Q: The target is the molybdopterin synthase sulfur carrier subunit from Mycenaceae.

Target sequence: MDVQDKVEINVLYFAAASTATGLSQETISVPLNLPLSRLGNILVARHPKATDLSKILDGSQWSVDEEMVDEPETVELKGGEEVAIICPVSGG

Starting minibinder: SNEEMREYIMRYIRAIIKYAVDNKELLKKMLRDLLKSQGIPEDEAKEYEKLLEEELEEYLKKKKQ

This is the structural model for those sequences.
């Protein structure tokens, strides 16, 4: 069993994600160095009443500190980040 | 508060502009979808659409530099 430091981040929910969770934002505690690609599972587990959240996250993209992230597996959370769930409509 | 809502929406606007700078109609649609989801009335929604256009103009000016 690994002992990990925990850090706090602010999560912003937009559009369908906000509707599903009933929140516009929340502060949560996550393991230090958590890959951004793993955050979705934590959010789904925190919101069991938001039964559509997993599907909404699958169709969404992440932004960190107002910058869209192309490859969330390459980003690790260090604490203090503002992570947003965005579903951009695009041709690509 | 209104200031908290404004900051929330502006964070969204700044993120999507960099993503779709060449597609103003897409940007407007994404913003309208957010505003509708938040229950923003039409008169306030027009203010945010104006802010989107201003942010886009500022971004494009810097891009020409």

A: All structures and binding effects here are computed; none of these binders has been made or measured.

Q: Judge the binder substitutions Y8A and A15Q: does binding to the target drop?

A: Yes, it is predicted to drop. On the binder's first helix, Y8 hydrogen-bonds to the backbone of target Y13 and rests against Y13, F14 and S24, while binder A15 touches target E66. The variant cannot be placed reliably. Losing the tyrosine ring is a plausible cost, though either substitution could be responsible.

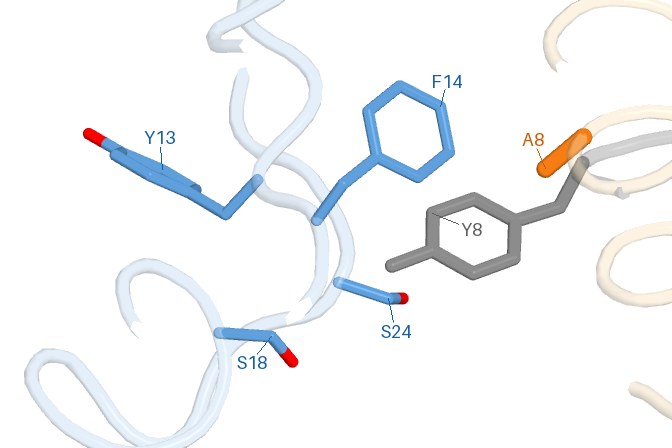
Y8A overlaid on the earlier pose, with the old side chain gray, the new one orange, and target Y13, F14, S18 and S24 blue. Only one of the repeated predictions is pictured each time, with dashes for its possible hydrogen bonds; some don't hold up in repeat predictions, and the text doesn't count them.

Q: Is binding enhanced by R11P with Y19F?

A: No, predicted binding is diminished. Binder R11 forms a salt bridge with target E82 and touches L12, and binder Y19 lies against target M68 and P88. No dependable pose emerges for the variant. Proline removes the charge and may distort the first helix.

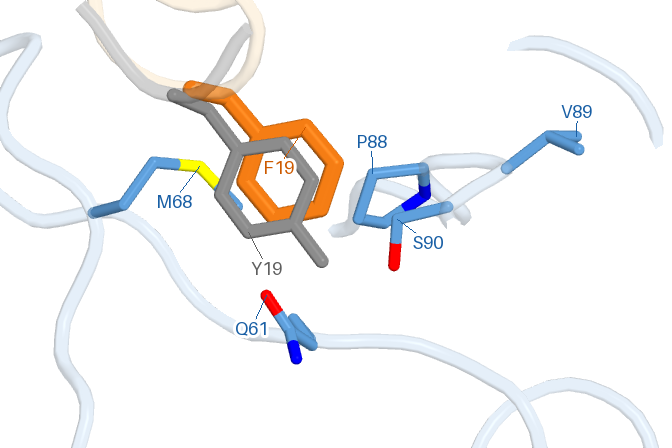
Y19F overlaid on the earlier pose, near target Q61, M68 and P88.

Q: Rate Y12M with S37I: helps, hurts, or neutral?

A: Hurts, in the prediction. Binder Y12 sits against target F14 and I86, while S37, on the second helix, grazes target A15 and T19. The new contacts are uncertain, but flexible methionine may cover that hydrophobic patch less well than a ring.

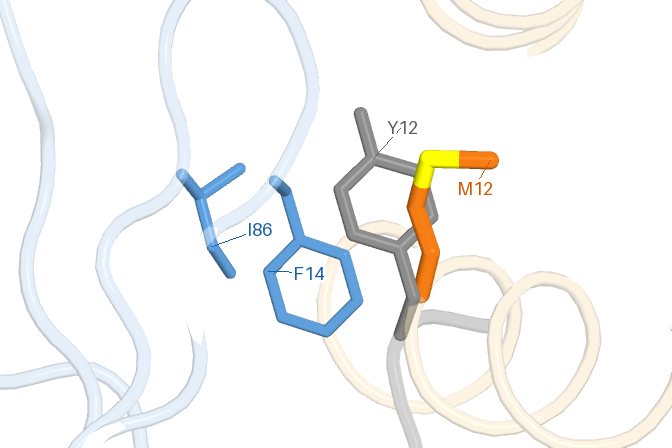
Y12M beside target F14 and I86.

Q: What's the verdict on R11P with Y12R?

A: Unfavourable, with weaker predicted binding. This step replaces both the partner of target E82 and the ring against target F14 and I86, leaving the binding arrangement unresolved. A proline within a helix and a charge facing nonpolar surface are both likely liabilities.

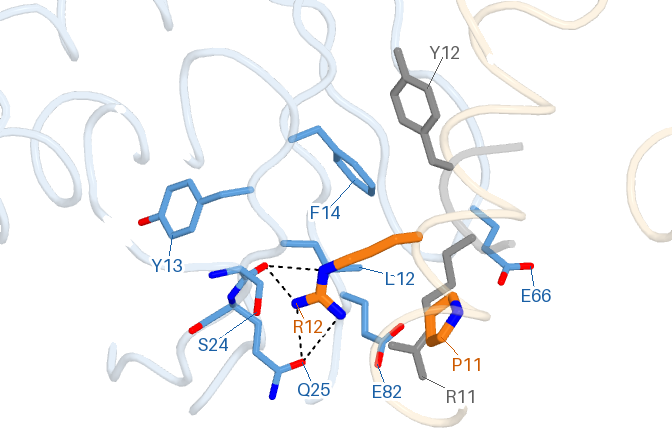
R11P and Y12R near target L12, F14, E66 and E82.

Q: Tell me whether L26I with M30V improves affinity.

A: No, computed affinity drops. On the second helix, L26 meets target V89 and M30 meets target P88. The variant has no trustworthy pose. Both replacements branch close to the backbone, which may suit the helix less well or limit their reach.

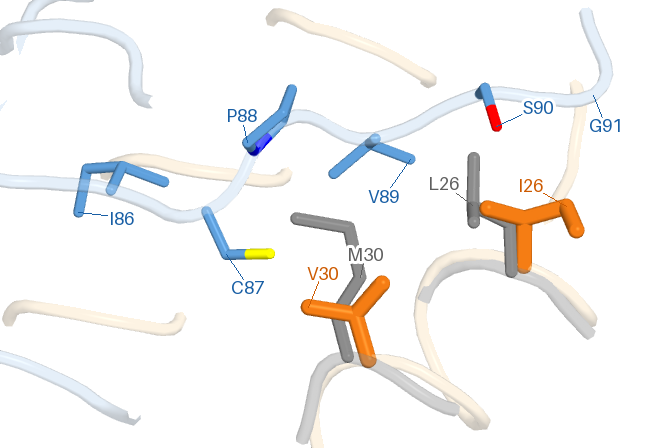
L26I and M30V near target P88 and V89.

Q: Judge R11K with L34D: does binding drop?

A: No, predicted binding holds steady, so the starting design remains the incumbent. K11 keeps arginine's contacts with target L12 and E82, salt bridge included, and adds E66. On the second helix, D34 touches target F14 as leucine does and adds a hydrogen bond to the backbone of target A15. Binder Y19 also reaches target Q61, yet these additions bring no clear benefit.

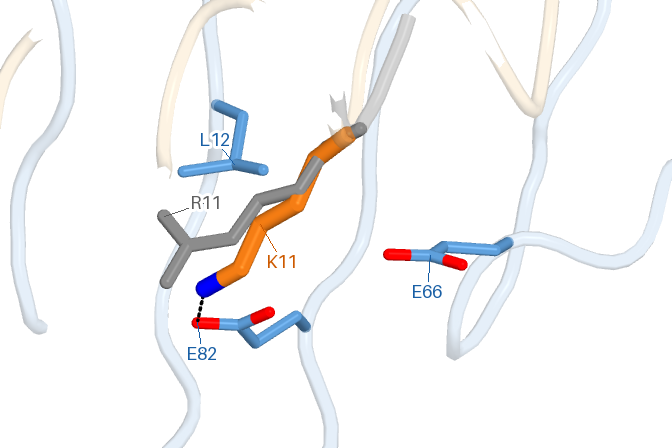
R11K among target L12, E66 and E82.

Q: Is binding enhanced by A15I with Y19W?

A: Yes, modelled binding is enhanced, and this becomes the incumbent. Binder I15 keeps alanine's contact with target E66 and extends to I86. W19 lies on target M68 and P88, as tyrosine does, while binder R11 loses touch with target L12. The larger side chains probably fill the interface better, though their contributions cannot be separated.

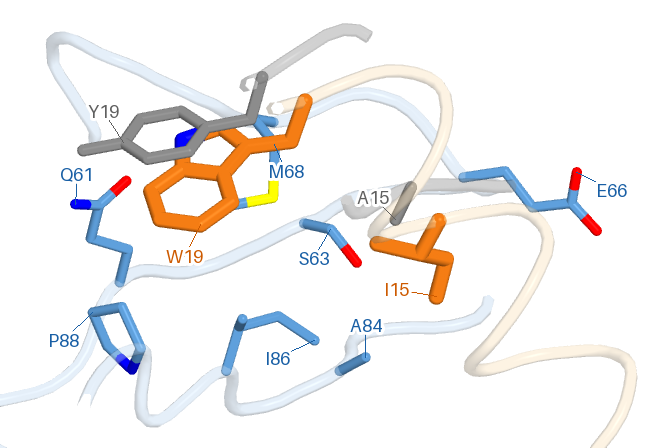
A15I and Y19W facing target E66, M68, I86 and P88.

Q: Does R11L with Y12D help, hurt, or make no difference?

A: It is predicted to hurt badly. Leucine cannot replace R11's salt bridge to target E82, and aspartate puts a negative charge where Y12 meets target F14 and I86. With no reliable placement for the variant, that double mismatch is only a likely explanation.

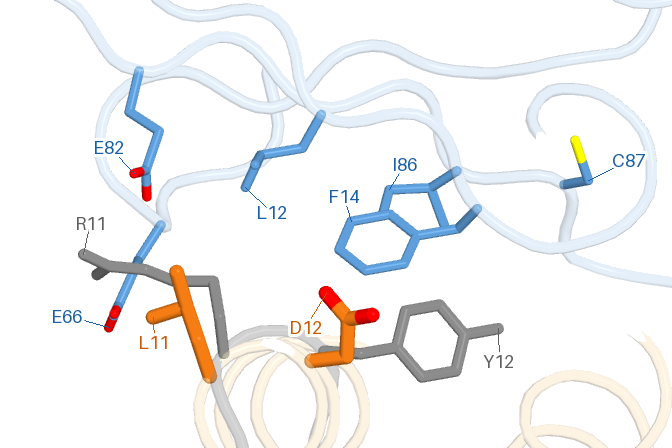
R11L and Y12D overlaid on the earlier pose, near target F14, E82 and I86.

Q: What's the verdict on R11F with I15L?

A: Unfavourable: computed binding weakens. F11 touches target L12, F14 and E66 but gives up the E82 salt bridge. L15 keeps target E66 and I86 and adds S63 and M68. Binder K18 gains a hydrogen bond to the backbone of target E66, but binder R14 and K18 lose their salt bridges to target E66 and E67. Extra packing apparently fails to repay the lost charge pairs.

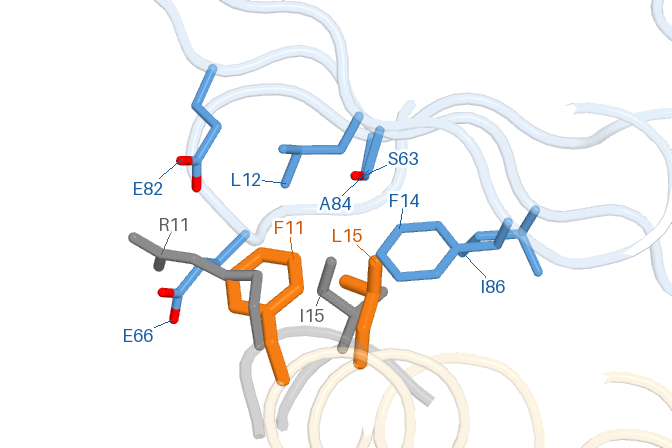
R11F and I15L near target L12, F14, E66, E82 and I86.

Q: Can you tell me whether R11K with D33Y improves affinity?

A: No, expected affinity is steady, and the incumbent stays. K11 preserves the salt bridge to target E82. On the second helix, Y33 trades aspartate's hydrogen bond to target S90 for contact with target A15 and V89, perhaps an even exchange.

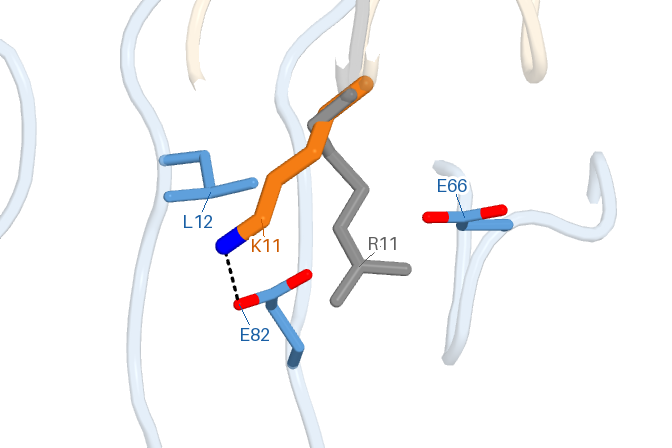
R11K beside target L12, E66 and E82.

Q: Judge Y8F with I15K: does binding drop?

A: Yes, predicted binding drops sharply, and the variant's position on the target is unclear. Phenylalanine lacks the hydroxyl that presumably links Y8 to the backbone of target Y13. Lysine brings a charge where I15 meets target E66 and I86, and burying it could be costly even beside a glutamate.

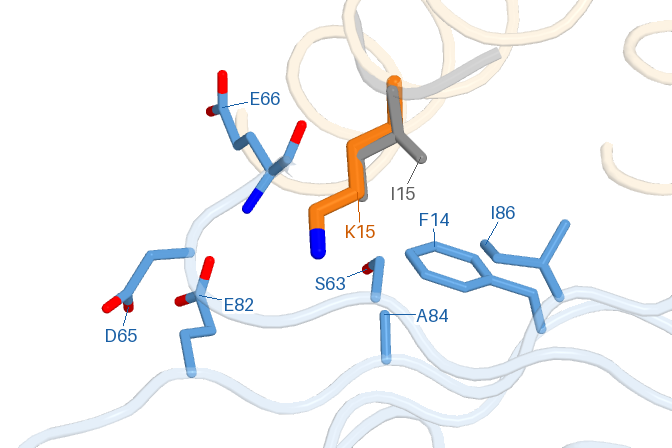
I15K overlaid on the earlier pose, near target E66, A84 and I86.

Q: Is binding enhanced by I15L with K29R?

A: No, it is diminished in the prediction. L15 still touches target E66 and I86, and second-helix R29 only brushes target V89, S90 and G91, where lysine brushes S90. Elsewhere, binder K18, W19 and M30 gain contacts with the target's E66 backbone, Q61 and V89, respectively. However, binder Y12 loses target I86, and the R14 and K18 salt bridges break. Both L15 variants lose those bridges, suggesting that leucine shifts how the helix sits.

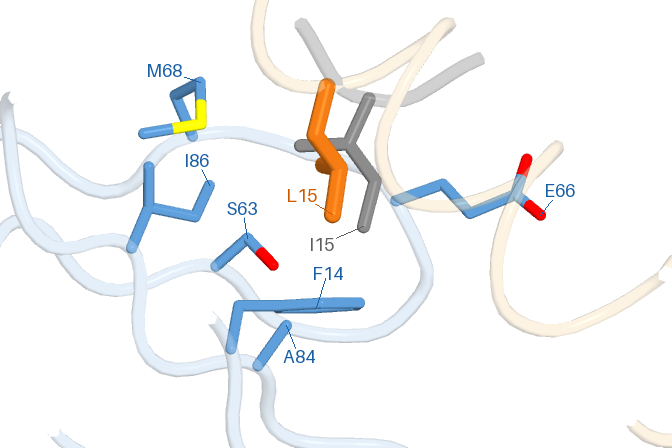
I15L near target S63, E66, M68 and I86.

Q: Rate R11K with L34N: helps, hurts, or neutral?

A: Helps, by the prediction, and both substitutions join the incumbent. K11 holds the salt bridge to target E82 and regains L12. N34 keeps leucine's contact with target F14 and hydrogen-bonds to the backbone of target A15. Asparagine may offer the bond seen with D34 without the cost of a charge, but the backgrounds differ and neither substitution appears alone.

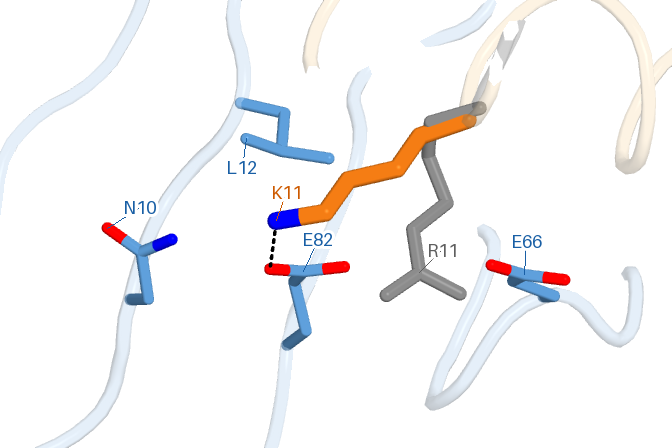
R11K near target N10, L12, E66 and E82.

Q: What's the verdict on Y12F with D33K?

A: Unfavourable, with weaker modelled binding. F12 retains tyrosine's contacts with target F14 and I86. Binder D33 has no stable partner in this incumbent, and K33 merely skims target S90 and G91. The contacts do not explain the decline.

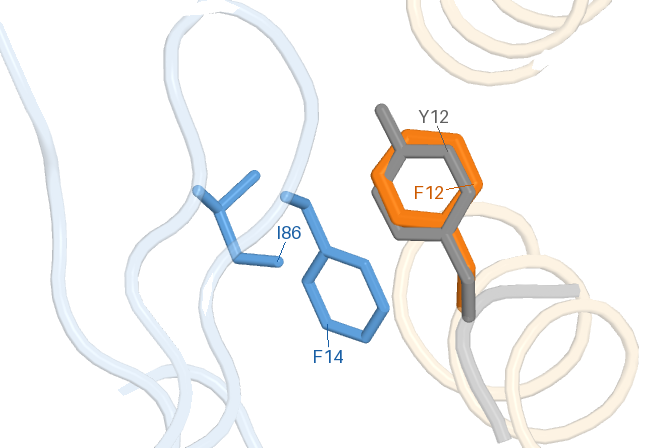
Y12F against target F14 and I86.

Q: Tell me whether K36R with S37A improves affinity.

A: Yes, predicted affinity improves, making this the incumbent. Both sit on the second helix. Position 36 makes no lasting target contact with either side chain, and A37 rests on target A15 just as serine does. Alanine may stabilize the helix, but the contacts themselves show no cause.

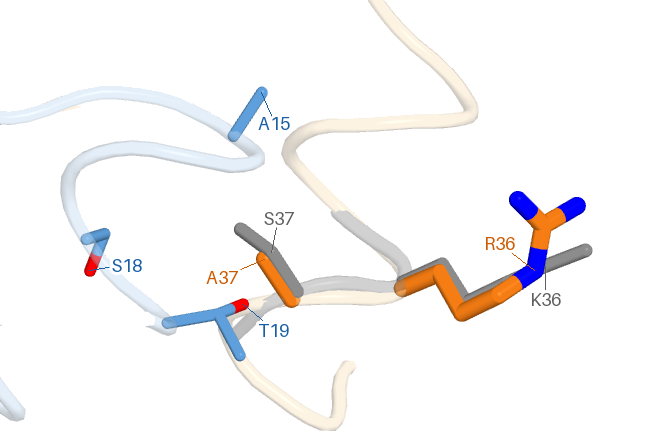
K36R and S37A with target A15, S18 and T19.

Q: Judge Y12F with A20L: does binding drop?

A: Yes, computed binding drops. F12 again keeps target F14 and I86, and binder loop position 20 has no consistent partner either way. Binder Y8 gains packing against target Y13, as does W19 against target Q61 and I86. Yet hydrogen bonds disappear between W19 and target Q61, and between K18 and the backbone of target E66. Both Y12F variants fare worse, hinting that the hydroxyl matters.

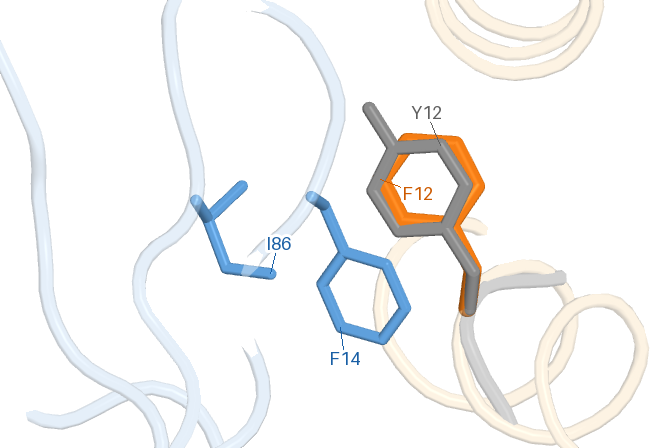
Y12F beside target F14 and I86.

Q: Is binding enhanced by I9M with K29A?

A: No, predicted binding is essentially unaltered, and neither is kept. First-helix position 9 does not engage the target steadily before or after. A29 settles against target V89, where lysine has no stable contact, without evident gain.

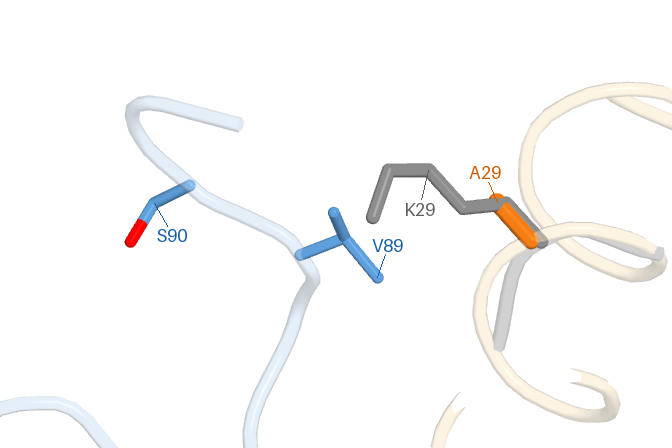
K29A near target V89 and S90.

Q: Rate Y8H with R14E: helps, hurts, or neutral?

A: Hurts severely, according to the prediction. H8 keeps tyrosine's contacts with target Y13, F14 and S24 and adds a hydrogen bond to the S24 backbone. First-helix E14 loses arginine's salt bridge and hardly reaches target E66. Binder K18 swaps its links to the E66 backbone and E67 for a salt bridge with E66. Repulsion between the glutamates is a likely cause, though H8 may contribute.

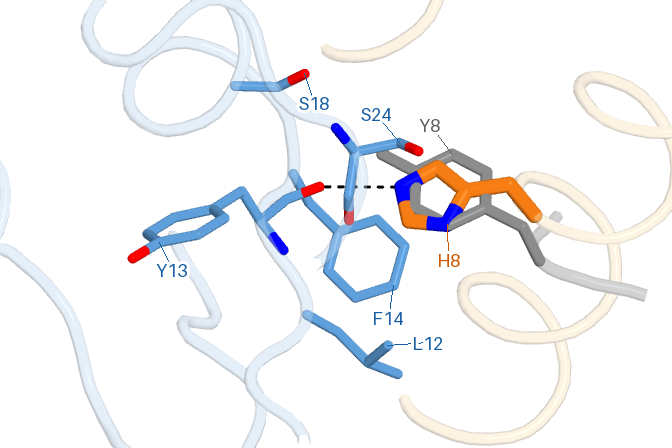
Y8H near target Y13, F14 and S24.

Q: Which design is best overall?

A: The incumbent carrying R11K, A15I, Y19W, L34N, K36R and S37A. It is predicted to bind far better than the start, with a confidently modelled interface.

Its sequence: SNEEMREYIMKYIRIIIKWAVDNKELLKKMLRDNLRAQGIPEDEAKEYEKLLEEELEEYLKKKKQ

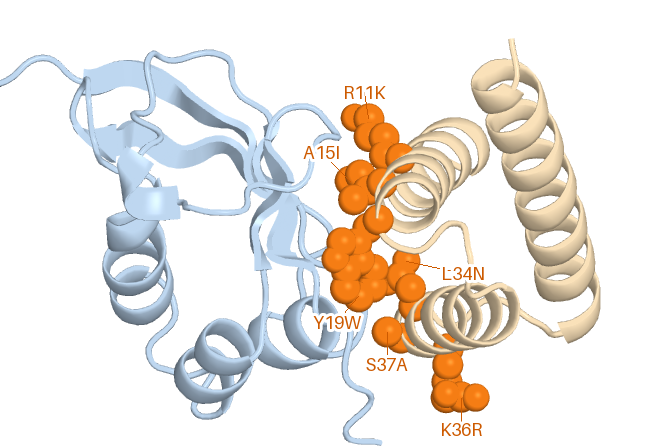
The whole final complex, with the target pale blue, the binder pale orange, and side chains that differ from the start as orange spheres.

Q: What does this target want from a binder?

A: The predictions favor a first helix that combines hydrophobic packing with positive charge. Tyrosines at 8 and 12 meet target F14, with Y8 bonding to the target's Y13 backbone. Isoleucine at 15 reaches target I86, and tryptophan at 19 covers target M68 and P88 while bonding to Q61. Lysine or arginine at 11, arginine at 14 and lysine at 18 pair with target E82, E66 and E67, respectively.

On the second helix, they favor asparagine at 34 for the backbone of target A15, with a small alanine at 37 alongside, while the unchanged Q38 bonds to target S18.

They disfavor variants with proline or hydrophobic residues at 11, an acid at 14, leucine, glutamine or lysine at 15, paired β-branched residues at 26 and 30, or replacements for Y8 or Y12. Because every step pairs substitutions, these preferences for individual positions remain inferences. Added packing appears to be a poor trade when it costs the first helix its salt bridges or hydrogen bonds.